# A minibinder against a gammaproteobacterial HEPN domain-containing protein

Target sequence: MEKRRRQKYSLLEPIVVQSGNQYQNAASVLASTDGNLWVACINASLAIEIYLKSFLITEHQVQGYSRFMGTVHKSHDLAKLFKKLHPQKQSVLLEAVKHVAPGIDLVAELTKYRNVFTNARYTFEPNNVPSMGSDLINLASVLRRAVIHIINVHYPVIKPIGLEKAVNEILSTRQT

Starting binder, 70 residues: SERVRRVRIIVRPGDEPDEVVYLIQVRLTDGTRLGFSVVVDAEEADEDASDPARIAAIVRAVLEEERRRR

Predicted starting complex, target first:
Amino acid sequence: MEKRRRQKYSLLEPIVVQSGNQYQNAASVLASTDGNLWVACINASLAIEIYLKSFLITEHQVQGYSRFMGTVHKSHDLAKLFKKLHPQKQSVLLEAVKHVAPGIDLVAELTKYRNVFTNARYTFEPNNVPSMGSDLINLASVLRRAVIHIINVHYPVIKPIGLEKAVNEILSTRQT
Amino acid sequence: SERVRRVRIIVRPGDEPDEVVYLIQVRLTDGTRLGFSVVVDAEEADEDASDPARIAAIVRAVLEEERRRR
């Protein structure tokens, strides 16, 4: 019997975006506490990296499900990651950023902060990172809003039904 | 050996008009989190809605495969 194979989303992977949201949440919390700005910036940089990589997932598994299995670029260079996006995806992201934060030059911001994660291994104070740490944390928030905007325009939530509750009840039952 | 503590499921359309995507996050009792997606067609999604054990079986199969990879 032929197995039903489905392609992943052609534009970006929403499940990868959810992973980025965890780092963006951490950055926001850390930014609001004294003495944690550098760690907040590290988490913001990781969130941005993950949001960019969500456009770069190209592979699907069989067996009726898709895993996050695409070629994940090993680079932490945010400007390079953006340049690796297909031009159509670059345009979609730039337009979404213009929509949610019209004053932001995304390419300039990604270039400015391109090495924050790479430099984090040395536990540097931000004098090797531009002194606008709050702007990097804001950039991560902007990208979160932009990718959520894209998802909601292209893949709007179908109203959830009692499916989640039923699945959880079944999974709570012990198996032999 | 770790049991499922919670599953969250978000349903979205796919790229094609007849595609439906389940975005599934699994939280295990040891705190492990796993995210994956399942793409089905609209007919299969209707069947899943009336038989959620089918989705539970997918979750168990994915967890079994993850254990073998270790």

Every structure here is a computer model, and every binding outcome is a prediction, not a measurement.

## The binder's sheet and N-terminal end

In the starting binder, Ile24 grazes target Ile15 and Asp41 has no steady contact. How would you characterise the effect of Ile24Met/Asp41Glu? Unfavourable: predicted binding suffers, so the starting design remains the current lead. The mutant cannot be placed reliably on the target, and the sparse original contacts do not explain why.

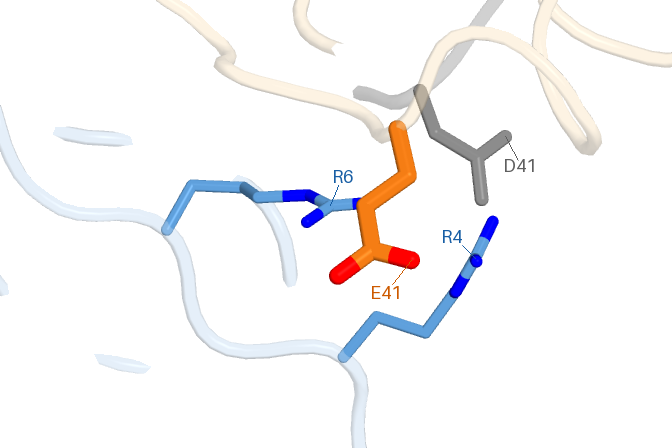
Asp41Glu laid onto the earlier design's pose, with the old side chain gray, the new one orange and target Arg4 and Arg6 blue. Here and below, any dashes link polar atoms that lie close in one sampled model; the text goes by what most predictions agree on, which may be fewer bonds.

Binder Glu19 has no steady partner, while Ser37 brushes target Glu13, Ser66 and Arg67. Say we introduce Glu19Lys/Ser37Ala: gain, loss or no real change? A predicted loss, with no dependable pose. Reversing a charge may be costly facing a target surface rich in arginine, but the two substitutions cannot be separated.

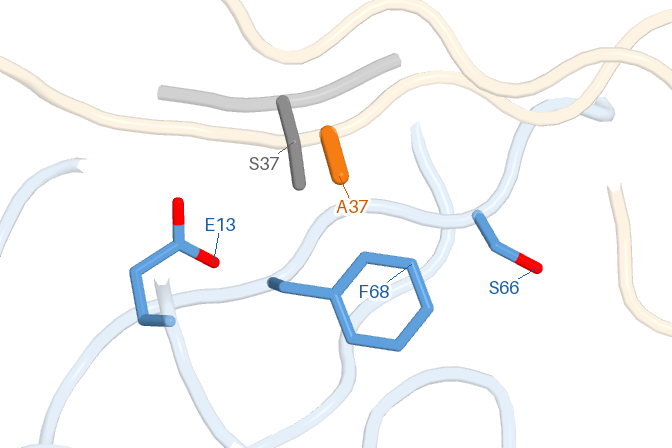
Ser37Ala, with target Glu13, Ser66 and Phe68.

What's the verdict on Arg3Val/Val7Ile? Binder Arg3 has no consistent contact, while Val7 lies against target Leu171 and hydrogen-bonds through its backbone to Asn168. Unfavourable, with weaker predicted binding and an uncertain placement. Isoleucine keeps the same backbone, but its extra carbon may crowd this spot.

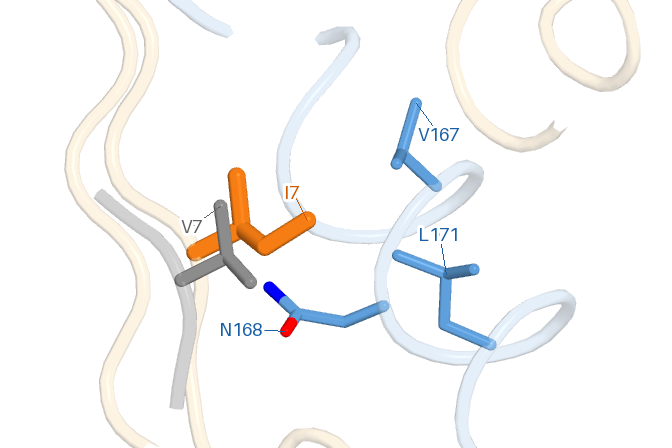
Val7Ile, with target Val167, Asn168 and Leu171.

## The first strand and the loop after it

Binder Asp15 rests against target Tyr9 and Ser10 and hydrogen-bonds to Ser10 and Tyr155, while Ser37 makes only glancing contacts. Would Asp15Tyr/Ser37Met raise or lower binding relative to the current lead? Lower it, the model predicts, and no clear pose emerges. A bulky ring probably cannot reproduce the hydrogen bonds of a short carboxylate, though Met37 may contribute to the loss.

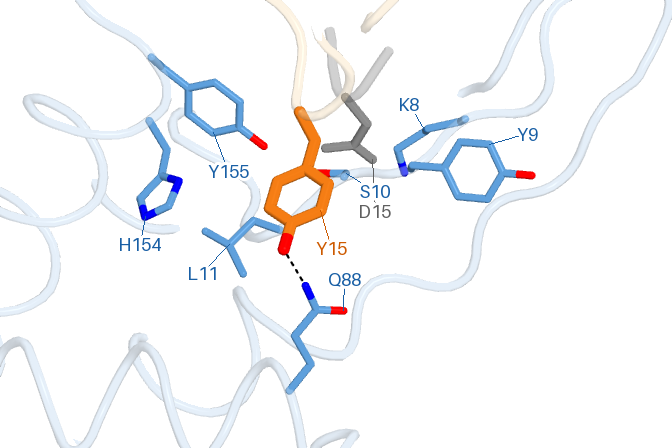
Asp15Tyr, with target residues including Tyr9, Ser10 and Tyr155.

Binder Arg6 skims target Asn168, and Glu44 skims target Arg4. True or false: Arg6Leu/Glu44Gln binds about as well as the current lead? False; it is predicted to bind worse, and its position is unresolved. Two charges disappear, but such faint contacts offer little explanation.

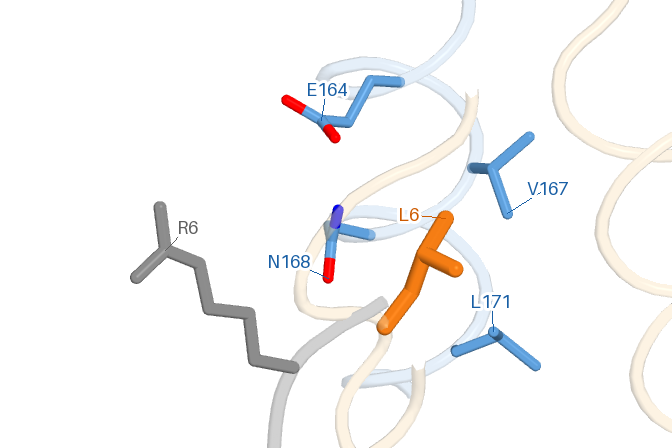
Arg6Leu laid onto the earlier design's pose, with target Glu164, Asn168 and Leu171.

Binder Arg12 lies against target Ile151, Tyr155 and Val157, hydrogen-bonding to Asn152 and the Tyr155 backbone; Asp41 has no regular partner. What is the effect of Arg12Val/Asp41Tyr? Unfavourable: computed binding suffers, with no trustworthy pose. Valine lacks both arginine's reach and its hydrogen-bonding tip, a plausible cause, although position 41 changes too.

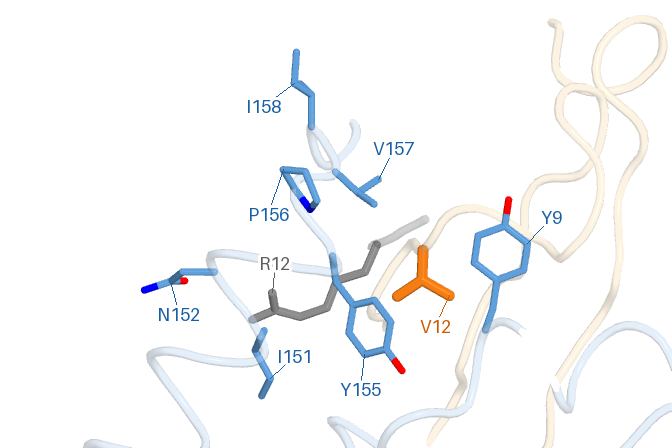
Arg12Val, with target residues including Ile151, Asn152, Tyr155 and Val157.

## Around the target's C-terminal end

Binder Leu34 makes no lasting contact, while Arg60 leans on target Leu171 and hydrogen-bonds to the Ile170 backbone. Does Leu34Val/Arg60Leu bring a gain, a loss or no real change? A predicted gain, and this mutant becomes the current lead. Leu60 gives up the hydrogen bond but stays against Leu171, Val34 has no steady contact, and binder Val4 now meets target Gln175. Leucine may suit this nonpolar patch better than a charged side chain, though Val34 could help indirectly.

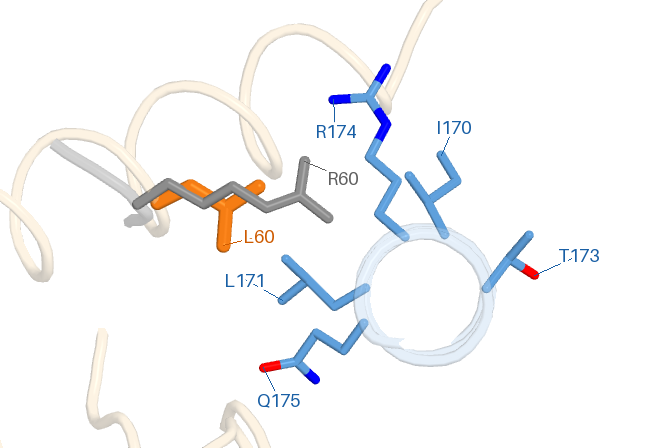
Arg60Leu, with target residues including Ile170, Leu171 and Arg174.

Binder Arg6 and Arg8 lightly touch target Asn168 and Glu164 respectively, and Arg12 keeps its contacts around Asn152 and Tyr155. What's the verdict on Arg6His/Arg8His/Arg12Tyr? Unfavourable, with much weaker predicted binding and no settled pose. Arg12 has the most to lose, and a rigid ring is unlikely to mimic it, but three positive charges go at once.

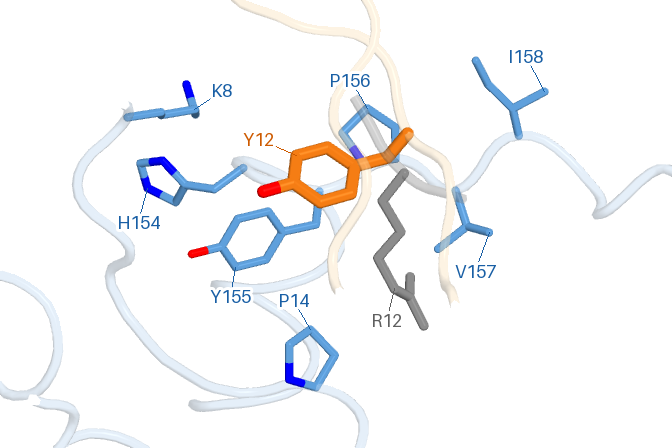
Arg12Tyr, with target residues including Tyr155, Pro156 and Val157.

Binder Val4 contacts target Gln175, including a backbone hydrogen bond. Val11 pairs backbones with target Ile158 and nestles against it and Pro160, while Ala56 sits on Ile170 and Leu171. Would Val4Tyr/Val11Ala/Ala56Asn raise or lower binding? Lower it sharply, by prediction, leaving the placement in doubt. Alanine probably covers less of Ile158, asparagine brings polarity to a greasy patch, and tyrosine adds bulk; any could be responsible.

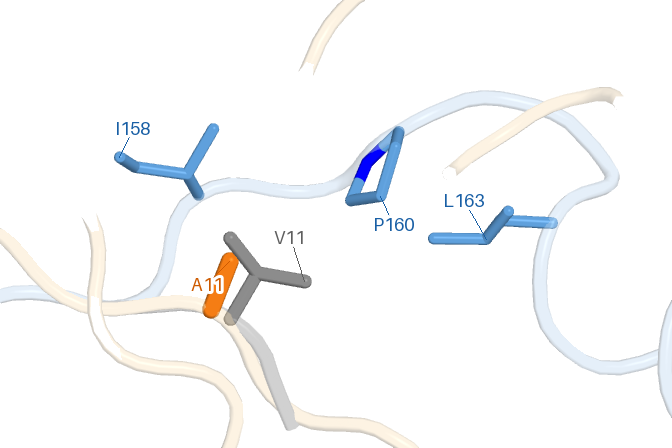
Val11Ala laid onto the earlier design's pose, with target Ile158, Pro160 and Leu163.

## The sheet face and the second helix

Binder Ser37 now grazes target Arg6, Tyr65 and Ser66, and Ala57 grazes Arg174. True or false: Ser37Gln/Ala57Glu and the current lead bind about equally? False; the mutant is predicted to bind far worse and finds no convincing pose. The contacts leave this unexplained. Alanine, methionine and glutamine at 37 all appear in losing mutants, but always beside another substitution.

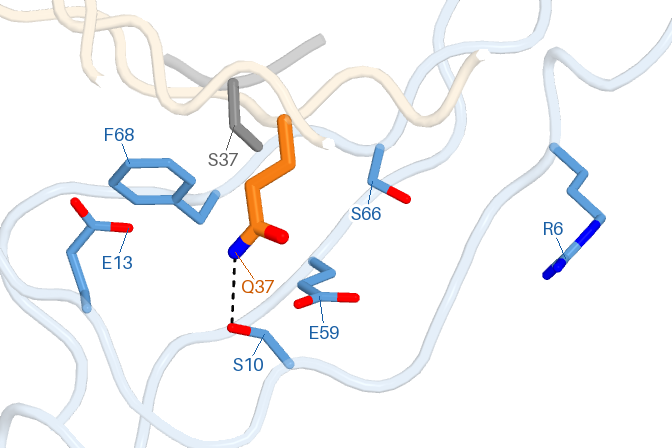
Ser37Gln, with target residues including Arg6, Glu13 and Ser66.

Binder Arg8 just reaches target Glu164, and Phe36 just reaches Ile15 and Ser66. How would you characterise Arg8Lys/Phe36Val? Unfavourable: predicted binding suffers. Neither new residue holds a steady contact, and the binder shifts, parting its Val21 from target Tyr9 and its Pro52 from Ile170. Binder Arg54 also leaves the like-charged target Arg4, without rescuing the result. The large phenylalanine may help support the binder's shape, though this pair does not isolate it.

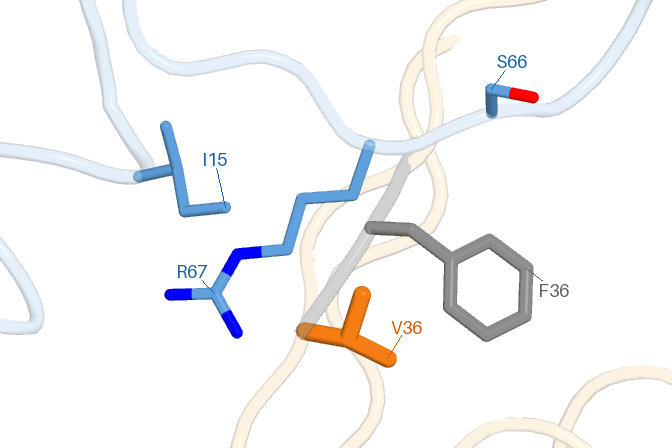
Phe36Val, with target Ile15, Ser66 and Arg67.

Binder Ala56 sits on target Ile170 and Leu171, and binder Val62 on target Tyr65. Say we make Ala56Ser/Val62Phe: gain, loss or no real change? A large predicted loss, with no reliable pose. Like asparagine earlier, serine puts a polar group against hydrocarbon side chains, which may be the trouble. Phenylalanine could also crowd Tyr65.

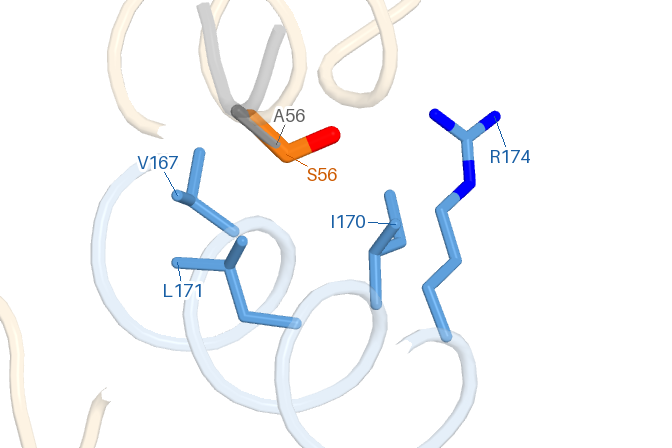
Ala56Ser, with target Val167, Ile170, Leu171 and Arg174.

What's the verdict on Leu23Gln/Ala53Leu? Binder Leu23 rests on target Pro14, and Ala53 brushes Ile170 and Arg174. Unfavourable, with far weaker modelled binding and no definite placement. Glutamine may spoil a nonpolar contact, or leucine may need more room than position 53 offers.

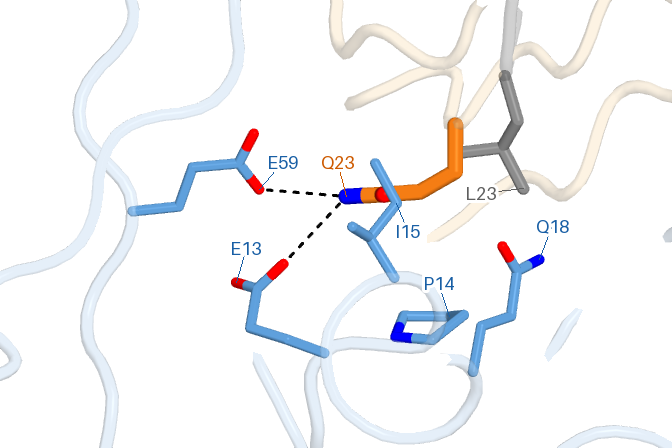
Leu23Gln, with target residues including Pro14, Ile15 and Gln18.

Binder Arg3 now lies against target Gln175, while Glu65 skims target Val62 and Arg67. Would Arg3Phe/Glu65Tyr be expected to raise or lower binding? Lower it considerably, and the model cannot settle on a pose. Both substitutions swap a charge for an aromatic ring, and losing an acid near Arg67 may matter, though the contacts say little.

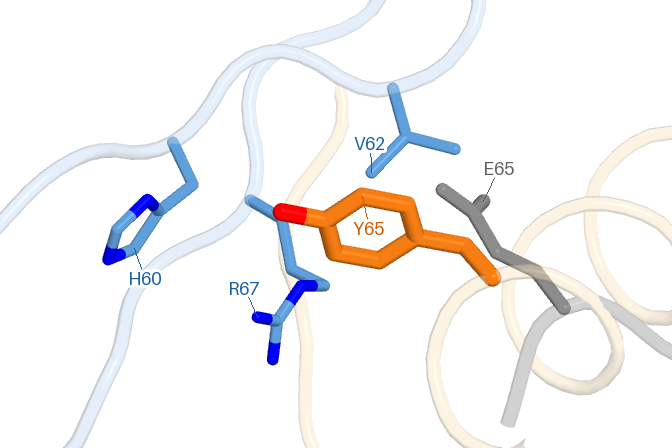
Glu65Tyr, with target His60, Val62 and Arg67.

## Alongside target Tyr155 to Ile158

Binder Arg12 hydrogen-bonds to target Asn152 and the Tyr155 backbone, and Asp15 to Ser10 and Tyr155. True or false: Arg12Met/Asp15Glu binds about as well as the current lead? False; predicted binding is far worse, with no credible pose. Methionine is long but lacks arginine's hydrogen-bond donors, and glutamate carries the charge one carbon further out. Together with the earlier mutants, this suggests that precise polar geometry matters here.

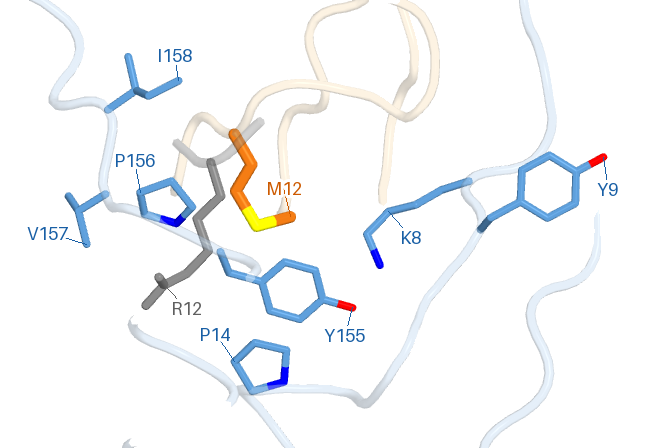
Arg12Met, with target residues including Tyr155, Pro156 and Val157.

Binder Arg5 has no steady contact, and Gly35 hardly reaches target Ile15. Pro13 lies against target Tyr155, Pro156 and Ile158, with a backbone hydrogen bond to Tyr9. What is the effect of Arg5Glu/Pro13Ser/Gly35Arg? Favourable: predicted binding improves, and this becomes the current lead.

Ser13 touches fewer residues but adds a backbone-to-backbone hydrogen bond with target Pro156, probably using the amide hydrogen that proline lacks. Arg35 reaches target Ile15 and Ser19 and hydrogen-bonds to Gln22, while Glu5 finds no regular partner. Binder Arg12, Asp15 and Val20 gain contact with target Pro156, Tyr155 and Ile158 respectively, and Arg54 moves away from target Arg4. Positions 13 and 35 both offer plausible reasons, but neither is tested alone.

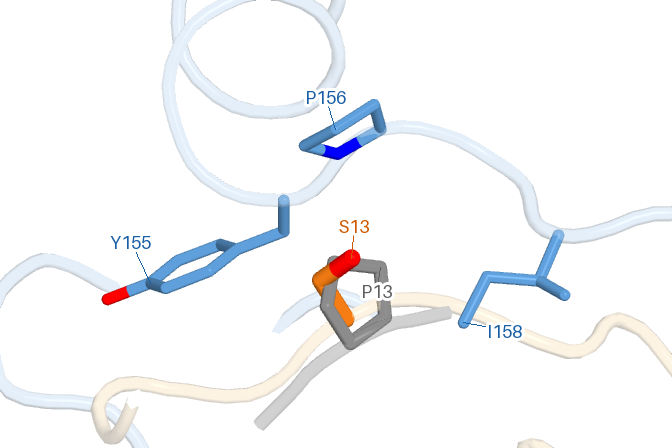
Pro13Ser, with target Tyr155, Pro156 and Ile158.

Binder Ser13 makes backbone hydrogen bonds to target Tyr9 and Pro156, and Val20 rests on Ile158. Say we try Ser13Lys/Val20Ile: gain, loss or no real change? No real change is predicted, so the current lead stays. Lys13 loses the Tyr9 bond, keeps the Pro156 bond and reaches Ile158, which Ile20 now only grazes. Binder Pro52 gains target Val167, while Ile9 and Arg35 lose packing with Glu164 and Ser19 respectively. These trades may cancel, and they fit the idea that position 13 works mainly through its backbone.

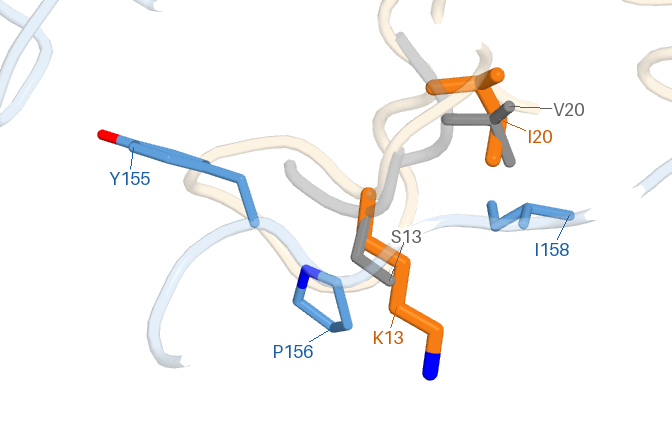
Ser13Lys and Val20Ile, with target Tyr155, Pro156 and Ile158.

Binder Ile10 makes slight contact with target Gln18 and Val157, and Glu43 has no steady partner. What's the verdict on Ile10Glu/Glu43Ala? Favourable: predicted binding improves, and both substitutions are kept. Glu10 hydrogen-bonds to target Gln18, while Ala43 remains uninvolved. Binder Asp15 and Val21 lose contact with target Tyr9, and Asp15 loses its bond to the Ser10 backbone. A carboxylate probably suits the glutamine amide better than isoleucine does, although Ala43 may contribute.

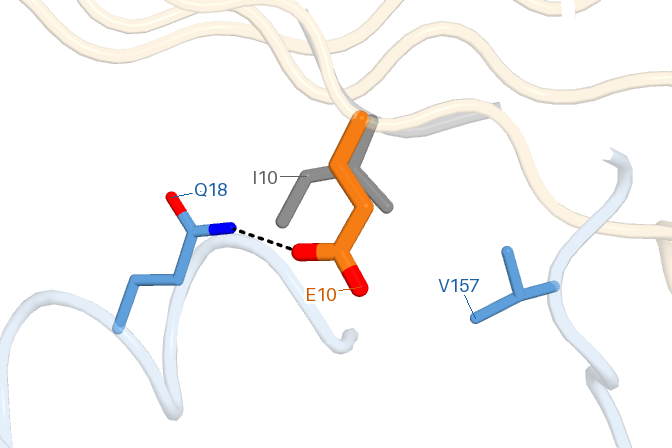
Ile10Glu, with target Gln18 and Val157.

## The whole interface

This last mutant is the best design, with a confidently modelled interface and far better predicted binding than the start. It carries Arg5Glu/Ile10Glu/Pro13Ser/Leu34Val/Gly35Arg/Glu43Ala/Arg60Leu.

Final sequence: SERVERVRIEVRSGDEPDEVVYLIQVRLTDGTRVRFSVVVDAAEADEDASDPARIAAIVLAVLEEERRRR

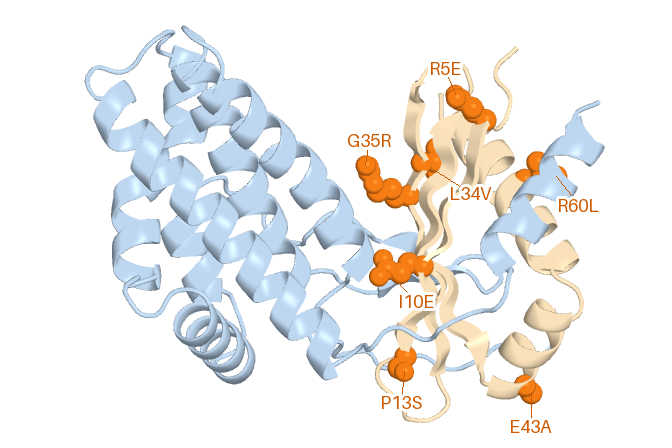
The final complex, with the target pale blue, the binder pale orange and the side chains that differ from the start as orange spheres.

## What this target wants

The predictions favour a binder strand that pairs with the target's Pro156 to Ile158 loop through the backbones of Val11 and residue 13, where serine or lysine supplies an amide hydrogen. The same strand's Val7 and Ile9 meet the target helix from Glu164 to Leu171. Binder Arg12 and Asp15 appear to need their particular length and polar tips, to engage target Asn152, Tyr155 and Ser10.

Along the target's C-terminal helix, the models favour nonpolar binder side chains: Pro52, Ile55, a small Ala56, Val59 and Leu60. Binder Leu23 covers target Pro14 and Ile15, and Val62 meets Tyr65. Polar partners suit the surrounding sites, with binder Glu10 at target Gln18, Arg35 at Gln22, Glu19 at Arg4 and Glu66 at Arg67.

The predictions argue against replacing binder Arg12 or Asp15, making positions 23 or 56 polar, or adding bulk at 53 or 62. Even lightly touching positions such as 36 and 37 deserve caution. Because every mutant combines substitutions, each of these single-position preferences remains an inference.